# A minibinder against Bacillus thioredoxin

Target, thioredoxin from Bacillus: MKVIKFKQNACRPCQMLENFHTFELGVEPDITYNLSNGDDESINAAMKFGIMAAPVLVLVDDDENEIERIVGFDGKQDLIRDMFLKAGRIEG

Starting binder, 92 residues: NELLRYAERLARELEEYAGESRTFLLIIKRLVRKGVDEREIFRMMRRIERILERAAEEGMEPEEAYRRARRRFVRFLRRLGYSSVEDEDEED

A model of the two together, with the target as the first chain:
């Protein structure tokens, strides 16, 4: 399982999410798409997963099929921790 | 121009449900650049707007309103071949 993060520039919840997983959980997503870069890969990924806003975390299986997603940051810190635990990126 | 102004207005409305929503606008711009029929894009956006209007009239929870809007958006992208998201909703 992998964790994919979608973010944008000038996005306060995106910065709060990044601070949380980086400094409180000590973990990084397996893939990060910054949609403000406007590159084909990031936009194609956003279309593939139906991303309308940022931030979004998506837990995927080994075939990149979506298992679950978390939209936004506020009030979702426990869910975010659980997602990284499920992916095996942090230890319980 | 008119399509992009509509997309921008709809993106701002979506922020009330999902935080930073510029991703939606970025995808609309990409669809235009790819040559997708603008009348089809307008029609899809109008359906999303009606979903949000009905949700507001019914006092629907913001997360449920967002999920319905996203489902409509994903269905459009899947019809065009840009999204392969499988979801747990009862229909595509």
């Amino acid at each position: 399982m992998k964790v994919i993060k979608f973010k944008q520039n000038a996005c306060r919840p995106c910065q709060m999410l990044e601070n949380f997983h980086t400094f409180e959980l000590g973990v990084e997503p397996d893939i990060t798409y910054n949609l403000s870069n406007g590159d084909d890969e990031s936009i194609n990924a956003a279309m593939k997963f139906g991303i309308m806003a940022a931030p979004v975390l998506v837990l995927v299986d080994d075939d990149e099929n979506e298992i679950e997603r978390i939209v936004g940051f506020d009030g979702k810190q426990d869910l975010i921790r659980d997602m990284f635990l499920k992916a095996g990126r942090i230890e319980g | 121009n008119e399509l992009l102004r509509y997309a921008e207005r709809l993106a701002r409305e979506l922020e009330e449900y999902a935080g930073e929503s510029r991703t939606f606008l970025l995808i609309i711009k990409r669809l235009v650049r790819k040559g997708v029929d603008e009348r089809e894009i307008f029609r899809m956006m109008r359906r999303i707007e009606r979903i949000l209007e009905r949700a507001a009239e019914e006092g629907m929870e913001p997360e449920e309103a967002y999920r319905r809007a996203r489902r409509r958006f994903v269905r459009f992208l899947r019809r065009l071949g840009y999204s392969s998201v499988e979801d747990e909703d009862e229909e595509d």

The site includes a target helix bearing D40, I43, M47, K48 and F49, the following loop from G50 to A54, and a neighbouring loop around Q8. The binder meets it mainly with helices 2 and 4 and a loop in its tail.

All structures here are predicted, and every verdict on binding is computed from them, not measured. Each mutant is made from the running best, initially the starting binder, and compared with it. Edited positions always belong to the binder.

## The target helix and the loop that follows

Mutant 1 changes R to H at position 30. In helix 2, the arginine lies against target I43 and forms a salt bridge with target D40. Is predicted binding diminished?

Result: No, it is enhanced, and this becomes the running best. The histidine touches target I43 and M47, while binder K34 takes over the bridge to target D40. The bridge from binder E63 to target K76 disappears. A compact ring may suit this hydrophobic patch, especially when a neighbour supplies the charge.

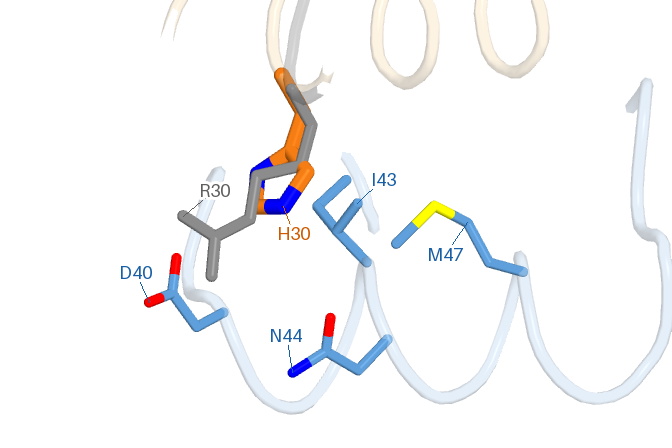
R to H at position 30, with the old side chain gray, the new one orange, and target D40, I43, N44 and M47 blue. Only one of the repeated predictions is pictured each time, with dashes for its possible hydrogen bonds; the text follows the consensus of the predictions, so the two can differ.

Mutant 2 changes Y to D at position 82 and E to Q at position 86, both in the tail. The tyrosine rests on target M47; the glutamate has no lasting contact. Is the pair favourable or unfavourable for predicted binding?

Result: Unfavourable, so neither edit is kept. Neither new residue holds a target contact, and binder S83 loses its hydrogen bonds to the backbone of target M47 and K48. Replacing a ring with a short, charged group plausibly loosens the tail, though the edits are not tested separately.

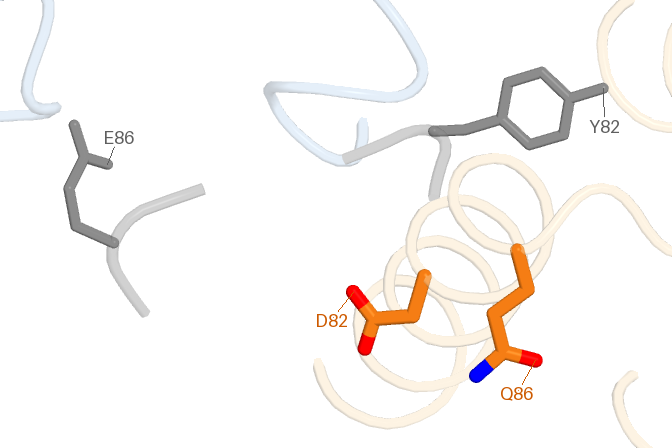
Y to D at position 82 and E to Q at position 86, with the old binder laid onto the new pose and no target residue close enough to draw.

Mutant 3 changes Y to V at position 66 and L to R at position 77. From helix 4, the tyrosine meets target M52 and the leucine meets target M47. How does predicted affinity change?

Result: It falls sharply, and the running best stands. The binder cannot be placed reliably, so there are no new contacts to read. Shrinking one methionine's partner and charging the other's could each undermine hydrophobic packing.

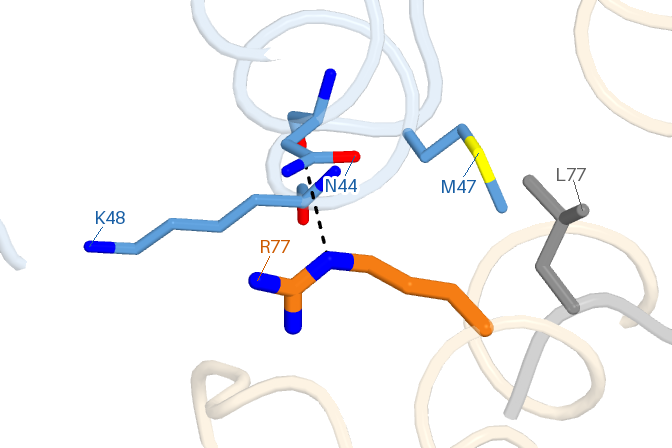
L to R at position 77, with target N44, M47 and K48.

## The loops around target Q8 and M52

Mutant 4 changes E to A at position 20 and S to G at position 21, early in helix 2. The glutamate touches target C11 and P13 and shares a backbone hydrogen bond with target A54. The serine only grazes target Q8, M52 and A53. Would this be a gain or a loss for predicted binding?

Result: A gain, and both edits are carried forward. The alanine settles against target M52, while the glycine has no stable contact. Binder R22 now meets target Q8 and bonds to the backbone of target N9, although binder T23 and F24 each lose a backbone hydrogen bond. The smaller residues may let this end of the helix reseat.

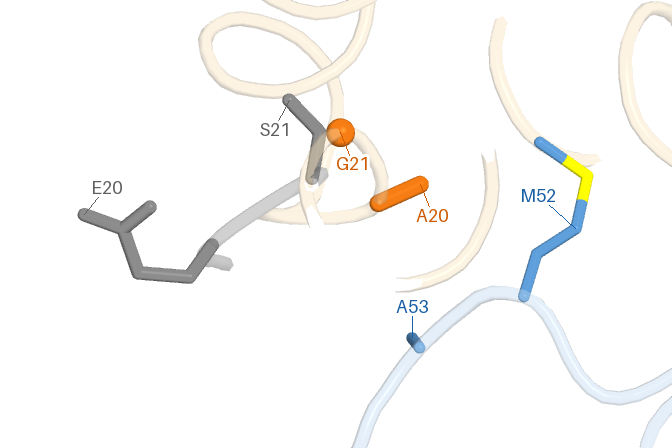
E to A at position 20 and S to G at position 21 near target M52 and A53, with the old binder laid onto the new pose.

Mutant 5 changes R to L at position 22 and L to M at position 77. The arginine, in helix 2, hydrogen-bonds to target Q8 and the backbone of target N9 and A10; the leucine touches target M47. At your best estimate, does this strengthen, weaken or preserve predicted binding?

Result: It weakens it greatly, by this estimate, and is dropped. The new methionine still meets target M47, and the new leucine touches target Q8 without the hydrogen bonds. Binder F24 loses target M52, and binder S84 loses its backbone bond to target K48. The missing arginine bonds are a likely cause, but this pair alone cannot establish that.

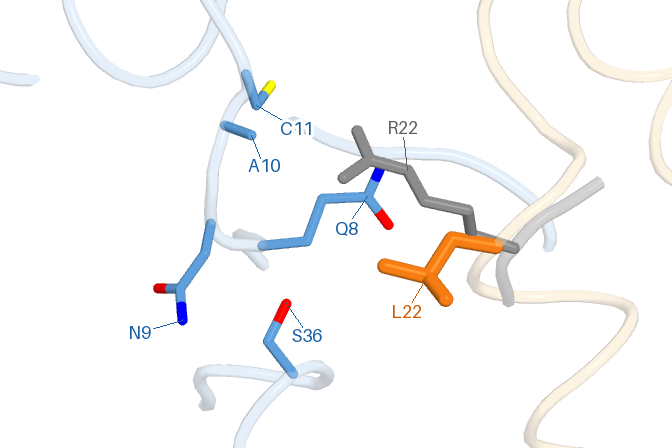
R to L at position 22, with target Q8, N9, A10, C11 and S36.

Mutant 6 changes T to L at position 23 and L to W at position 77. The threonine, in helix 2, sits against target L35 and M52 and hydrogen-bonds to target Q8 and the backbone of target M52. The leucine rests on target M47. Is binding expected to get worse or better?

Result: Much worse, most likely, and both edits are discarded. No trustworthy bound arrangement emerges. Leucine lacks threonine's hydroxyl, and tryptophan may crowd the target helix; either could be responsible.

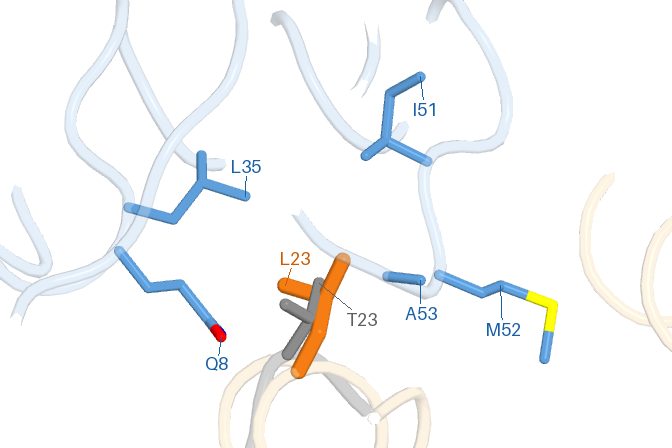
T to L at position 23, with target Q8, L35, I51, M52 and A53.

Mutant 7 changes A to I at position 18 and F to L at position 73. The alanine, in the loop before helix 2, brushes target A53; the phenylalanine, in helix 4, presses on target M52. Is modelled binding diminished?

Result: Yes, diminished, so the running best stays. The isoleucine finds no steady partner, the leucine still reaches target M52, and binder K34 loses its bridge to target D40. Leucine may cover the methionine less fully, or the branched isoleucine may strain the loop.

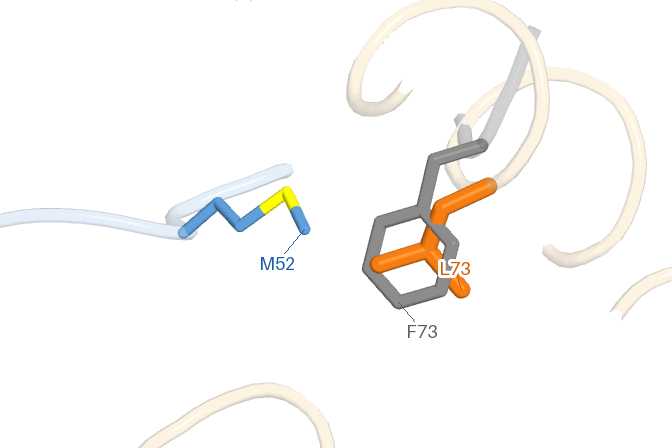
F to L at position 73, with target M52.

## The polar contacts at target K48, Q8 and N44

Mutant 8 changes S to E at position 84. This tail serine shares a backbone hydrogen bond with target K48. Is the edit favourable or unfavourable for predicted binding?

Result: Neither; it looks neutral and is not adopted here. The glutamate keeps the backbone bond and lies against target K48, while binder S83 gives up its packing there. One contact seems simply to replace another.

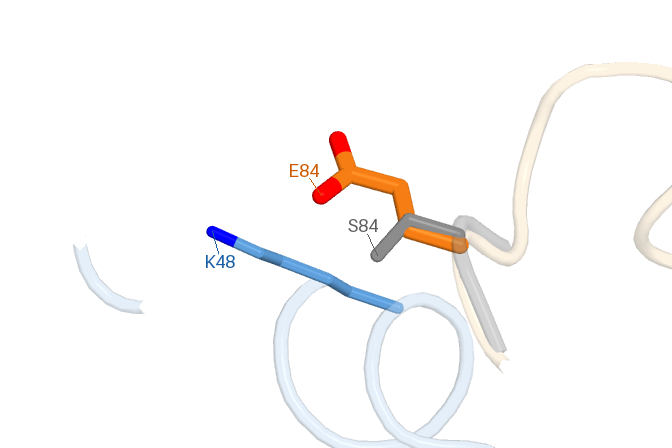
S to E at position 84, with target K48.

Mutant 9 changes only R to L at position 22, where arginine bonds to target Q8 and the backbone of target N9 and A10. What happens to predicted affinity?

Result: It falls sharply, and the arginine stays. Leucine merely skims target Q8 and S36, and the bridge from binder K34 to target D40 is lost. This edit is enough for a large loss without the methionine of mutant 5. The target loop probably needs hydrogen-bond donors, which a leucine side chain lacks.

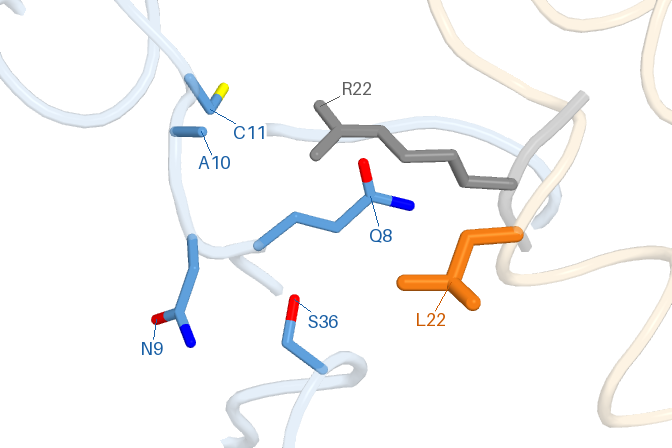
R to L at position 22, beside target Q8, N9, A10, C11 and S36.

Mutant 10 changes H to Y at position 30 and S to E at position 84. In the running best, the histidine touches target D40, I43 and M47 and hydrogen-bonds to target N44; the serine pairs with the backbone of target K48. Would this be a gain or a loss for computed binding?

Result: A gain, and both edits join the running best. Tyrosine keeps the histidine's partners and glutamate adds packing against target K48, although binder K34 loses its salt bridge. Because the glutamate alone is neutral in mutant 8, tyrosine probably supplies the gain, perhaps by covering the same patch with a larger ring.

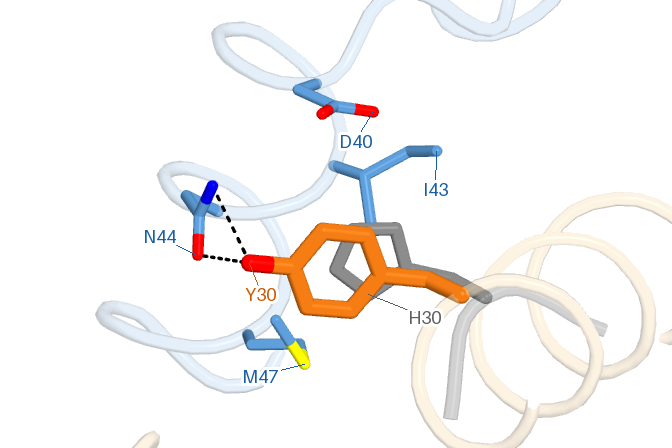
H to Y at position 30, with target D40, I43, N44 and M47.

## In and around the binder face at target M52 to A54

Mutant 11 changes R to E at position 72, a helix 4 residue with no lasting target contact. Would you estimate that this strengthens, weakens or preserves predicted binding?

Result: It weakens it, by this estimate, and is not kept. The glutamate has no steady target partner either. Binder T23 loses its bond to the backbone of target M52, yet binder L14, R22 and L26 gain contacts. The contacts do not clearly explain this loss.

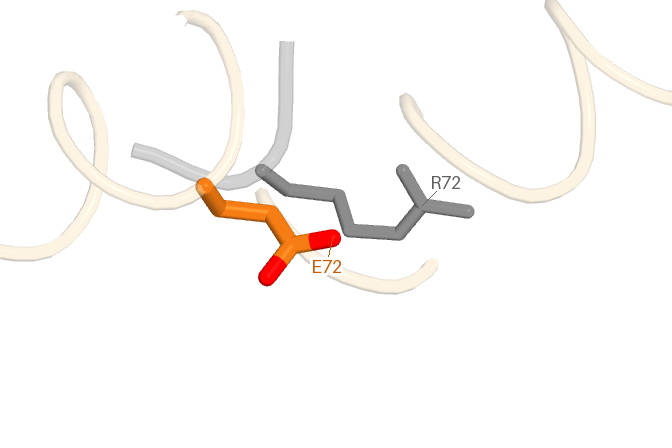
R to E at position 72, with no target residue close enough to draw.

Mutant 12 changes E to D at position 15 and A to L at position 18. The glutamate, in helix 1, has no stable target contact; the alanine now shares a backbone hydrogen bond with target A54. Is binding expected to get worse or better?

Result: Better, most likely, and this becomes the running best. Leucine keeps the backbone bond and rests on target A53, as binder Y17 now does, while the backbone of binder G19 bonds to target Q8. The aspartate finds no partner. A more snugly seated loop is a plausible reason, though neither edit is isolated.

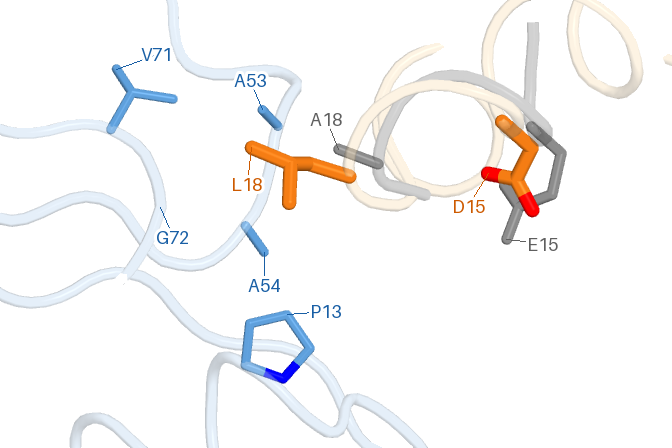
A to L at position 18 and E to D at position 15, with target P13, A53, A54, V71 and G72.

## The start of helix 2 and the tail

Mutant 13 changes R to L at position 22 and E to H at position 84. The arginine bonds to target Q8 and N9; the glutamate lies along target K48 and bonds to its backbone. Is predicted binding diminished?

Result: Yes, diminished, and neither edit is retained. Histidine preserves the tail contacts, but leucine touches target Q8 and S36 without hydrogen bonds, and binder L18 loses its bond to target A54. Given mutant 9, removing the arginine is the likelier cause.

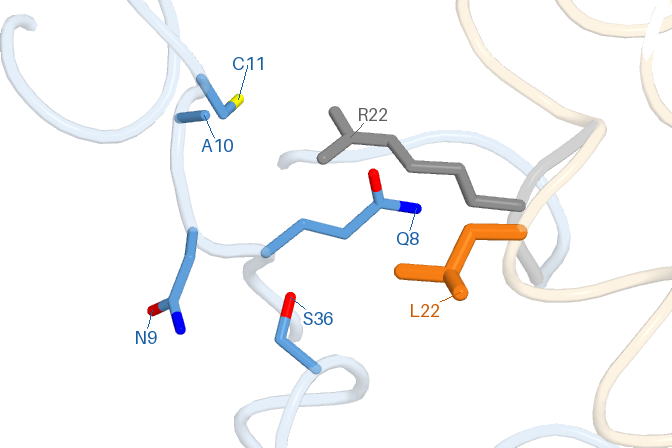
R to L at position 22, near target Q8, N9, A10, C11 and S36.

Mutant 14 changes A to I at position 20 and T to L at position 23. The alanine touches target M52; the threonine meets target L35 and bonds to target Q8 and M52. Is the pair favourable or unfavourable for modelled binding?

Result: Strongly unfavourable, so it is set aside. Isoleucine meets target M52 and A53, and leucine meets target L35, I51 and M52. However, the threonine's hydrogen bonds vanish, and binder Y17 and L18 lose their hold on the target. Extra hydrophobic bulk apparently cannot make up for those losses.

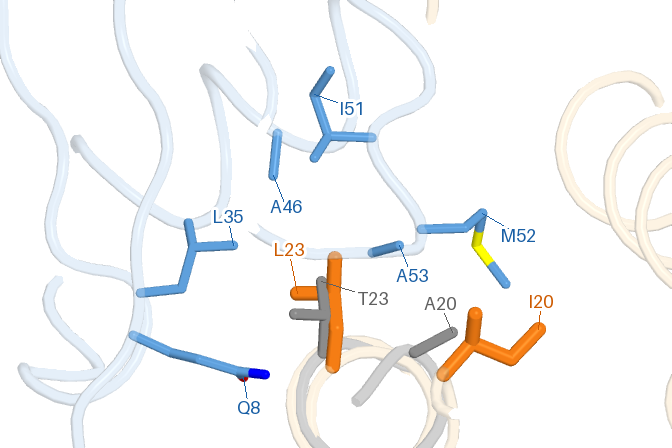
T to L at position 23 and A to I at position 20, with target Q8, L35, A46, I51, M52 and A53.

Mutant 15 changes E to T at position 84, where glutamate has both packing and a backbone bond with target K48. How does predicted affinity respond?

Result: It falls steeply, and the glutamate stays. Threonine keeps only the backbone bond, and the distant binder Y17 and L18 lose their contacts. Lost packing is a poor explanation, since serine does as well as glutamate without it. Threonine's branching may disturb the tail, but the cause is uncertain.

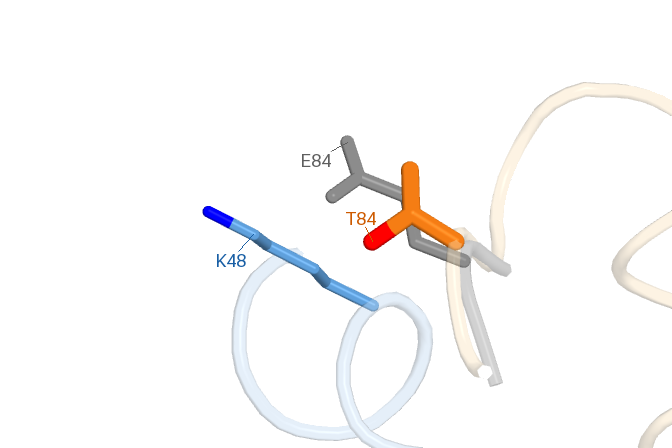
E to T at position 84, with target K48.

Mutant 16 changes A to E at position 20 and Y to F at position 66. Both old residues touch target M52, and the tyrosine also meets target A53 and hydrogen-bonds to its backbone. Would this be a gain or a loss for predicted binding?

Result: A large loss, leaving the running best unchanged. Glutamate only grazes the target loops, phenylalanine keeps the packing without the hydrogen bond, and binder Y17 and L18 disengage. The longer, charged side chain, the missing hydroxyl, or both may be responsible.

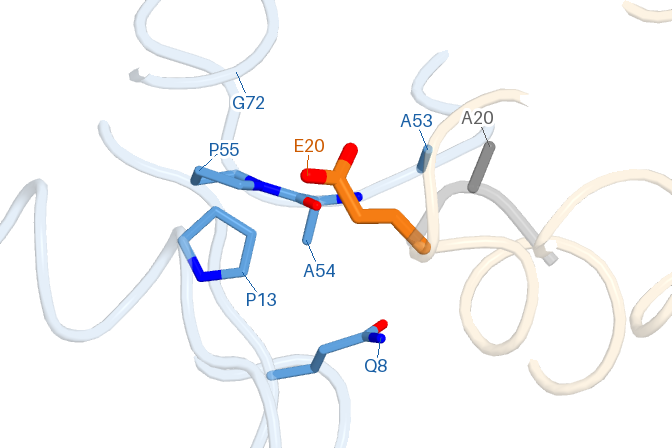
A to E at position 20 near target Q8, P13, A53, A54, P55 and G72, with the old binder laid onto the new pose.

## The whole interface

The overall best is mutant 12, which has a confidently modelled interface and is predicted to bind far better than the start. It carries the new residues D15, L18, A20, G21, Y30 and E84.

Final binder: NELLRYAERLARELDEYLGAGRTFLLIIKYLVRKGVDEREIFRMMRRIERILERAAEEGMEPEEAYRRARRRFVRFLRRLGYSEVEDEDEED

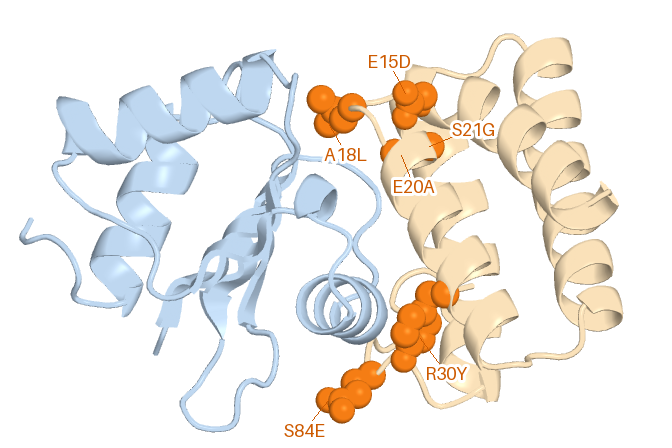
The final complex, with the target pale blue, the binder pale orange, and side chains that differ from the start as orange spheres.

The predictions favor hydrophobic cover for two methionines: binder L14, A20, F24, Y66 and F73 around target M52, and binder I27, Y30, L77 and Y82 around target M47. At binder position 30, they prefer a ring that can also hydrogen-bond to target N44.

Beside target Q8, they favor polar side chains, most clearly binder R22 and probably binder T23. Paired edits suggest small residues at binder positions 20 and 21, and leucine at 18 against target A53. Serine or glutamate suits position 84, where the tail pairs with the backbone of target K48.

The predictions argue against leucine at binder position 22, threonine at 84 and glutamate at 72. With the weaker evidence of paired edits, they also discourage leucine at 23 or 73 and replacing binder Y66, L77 or Y82.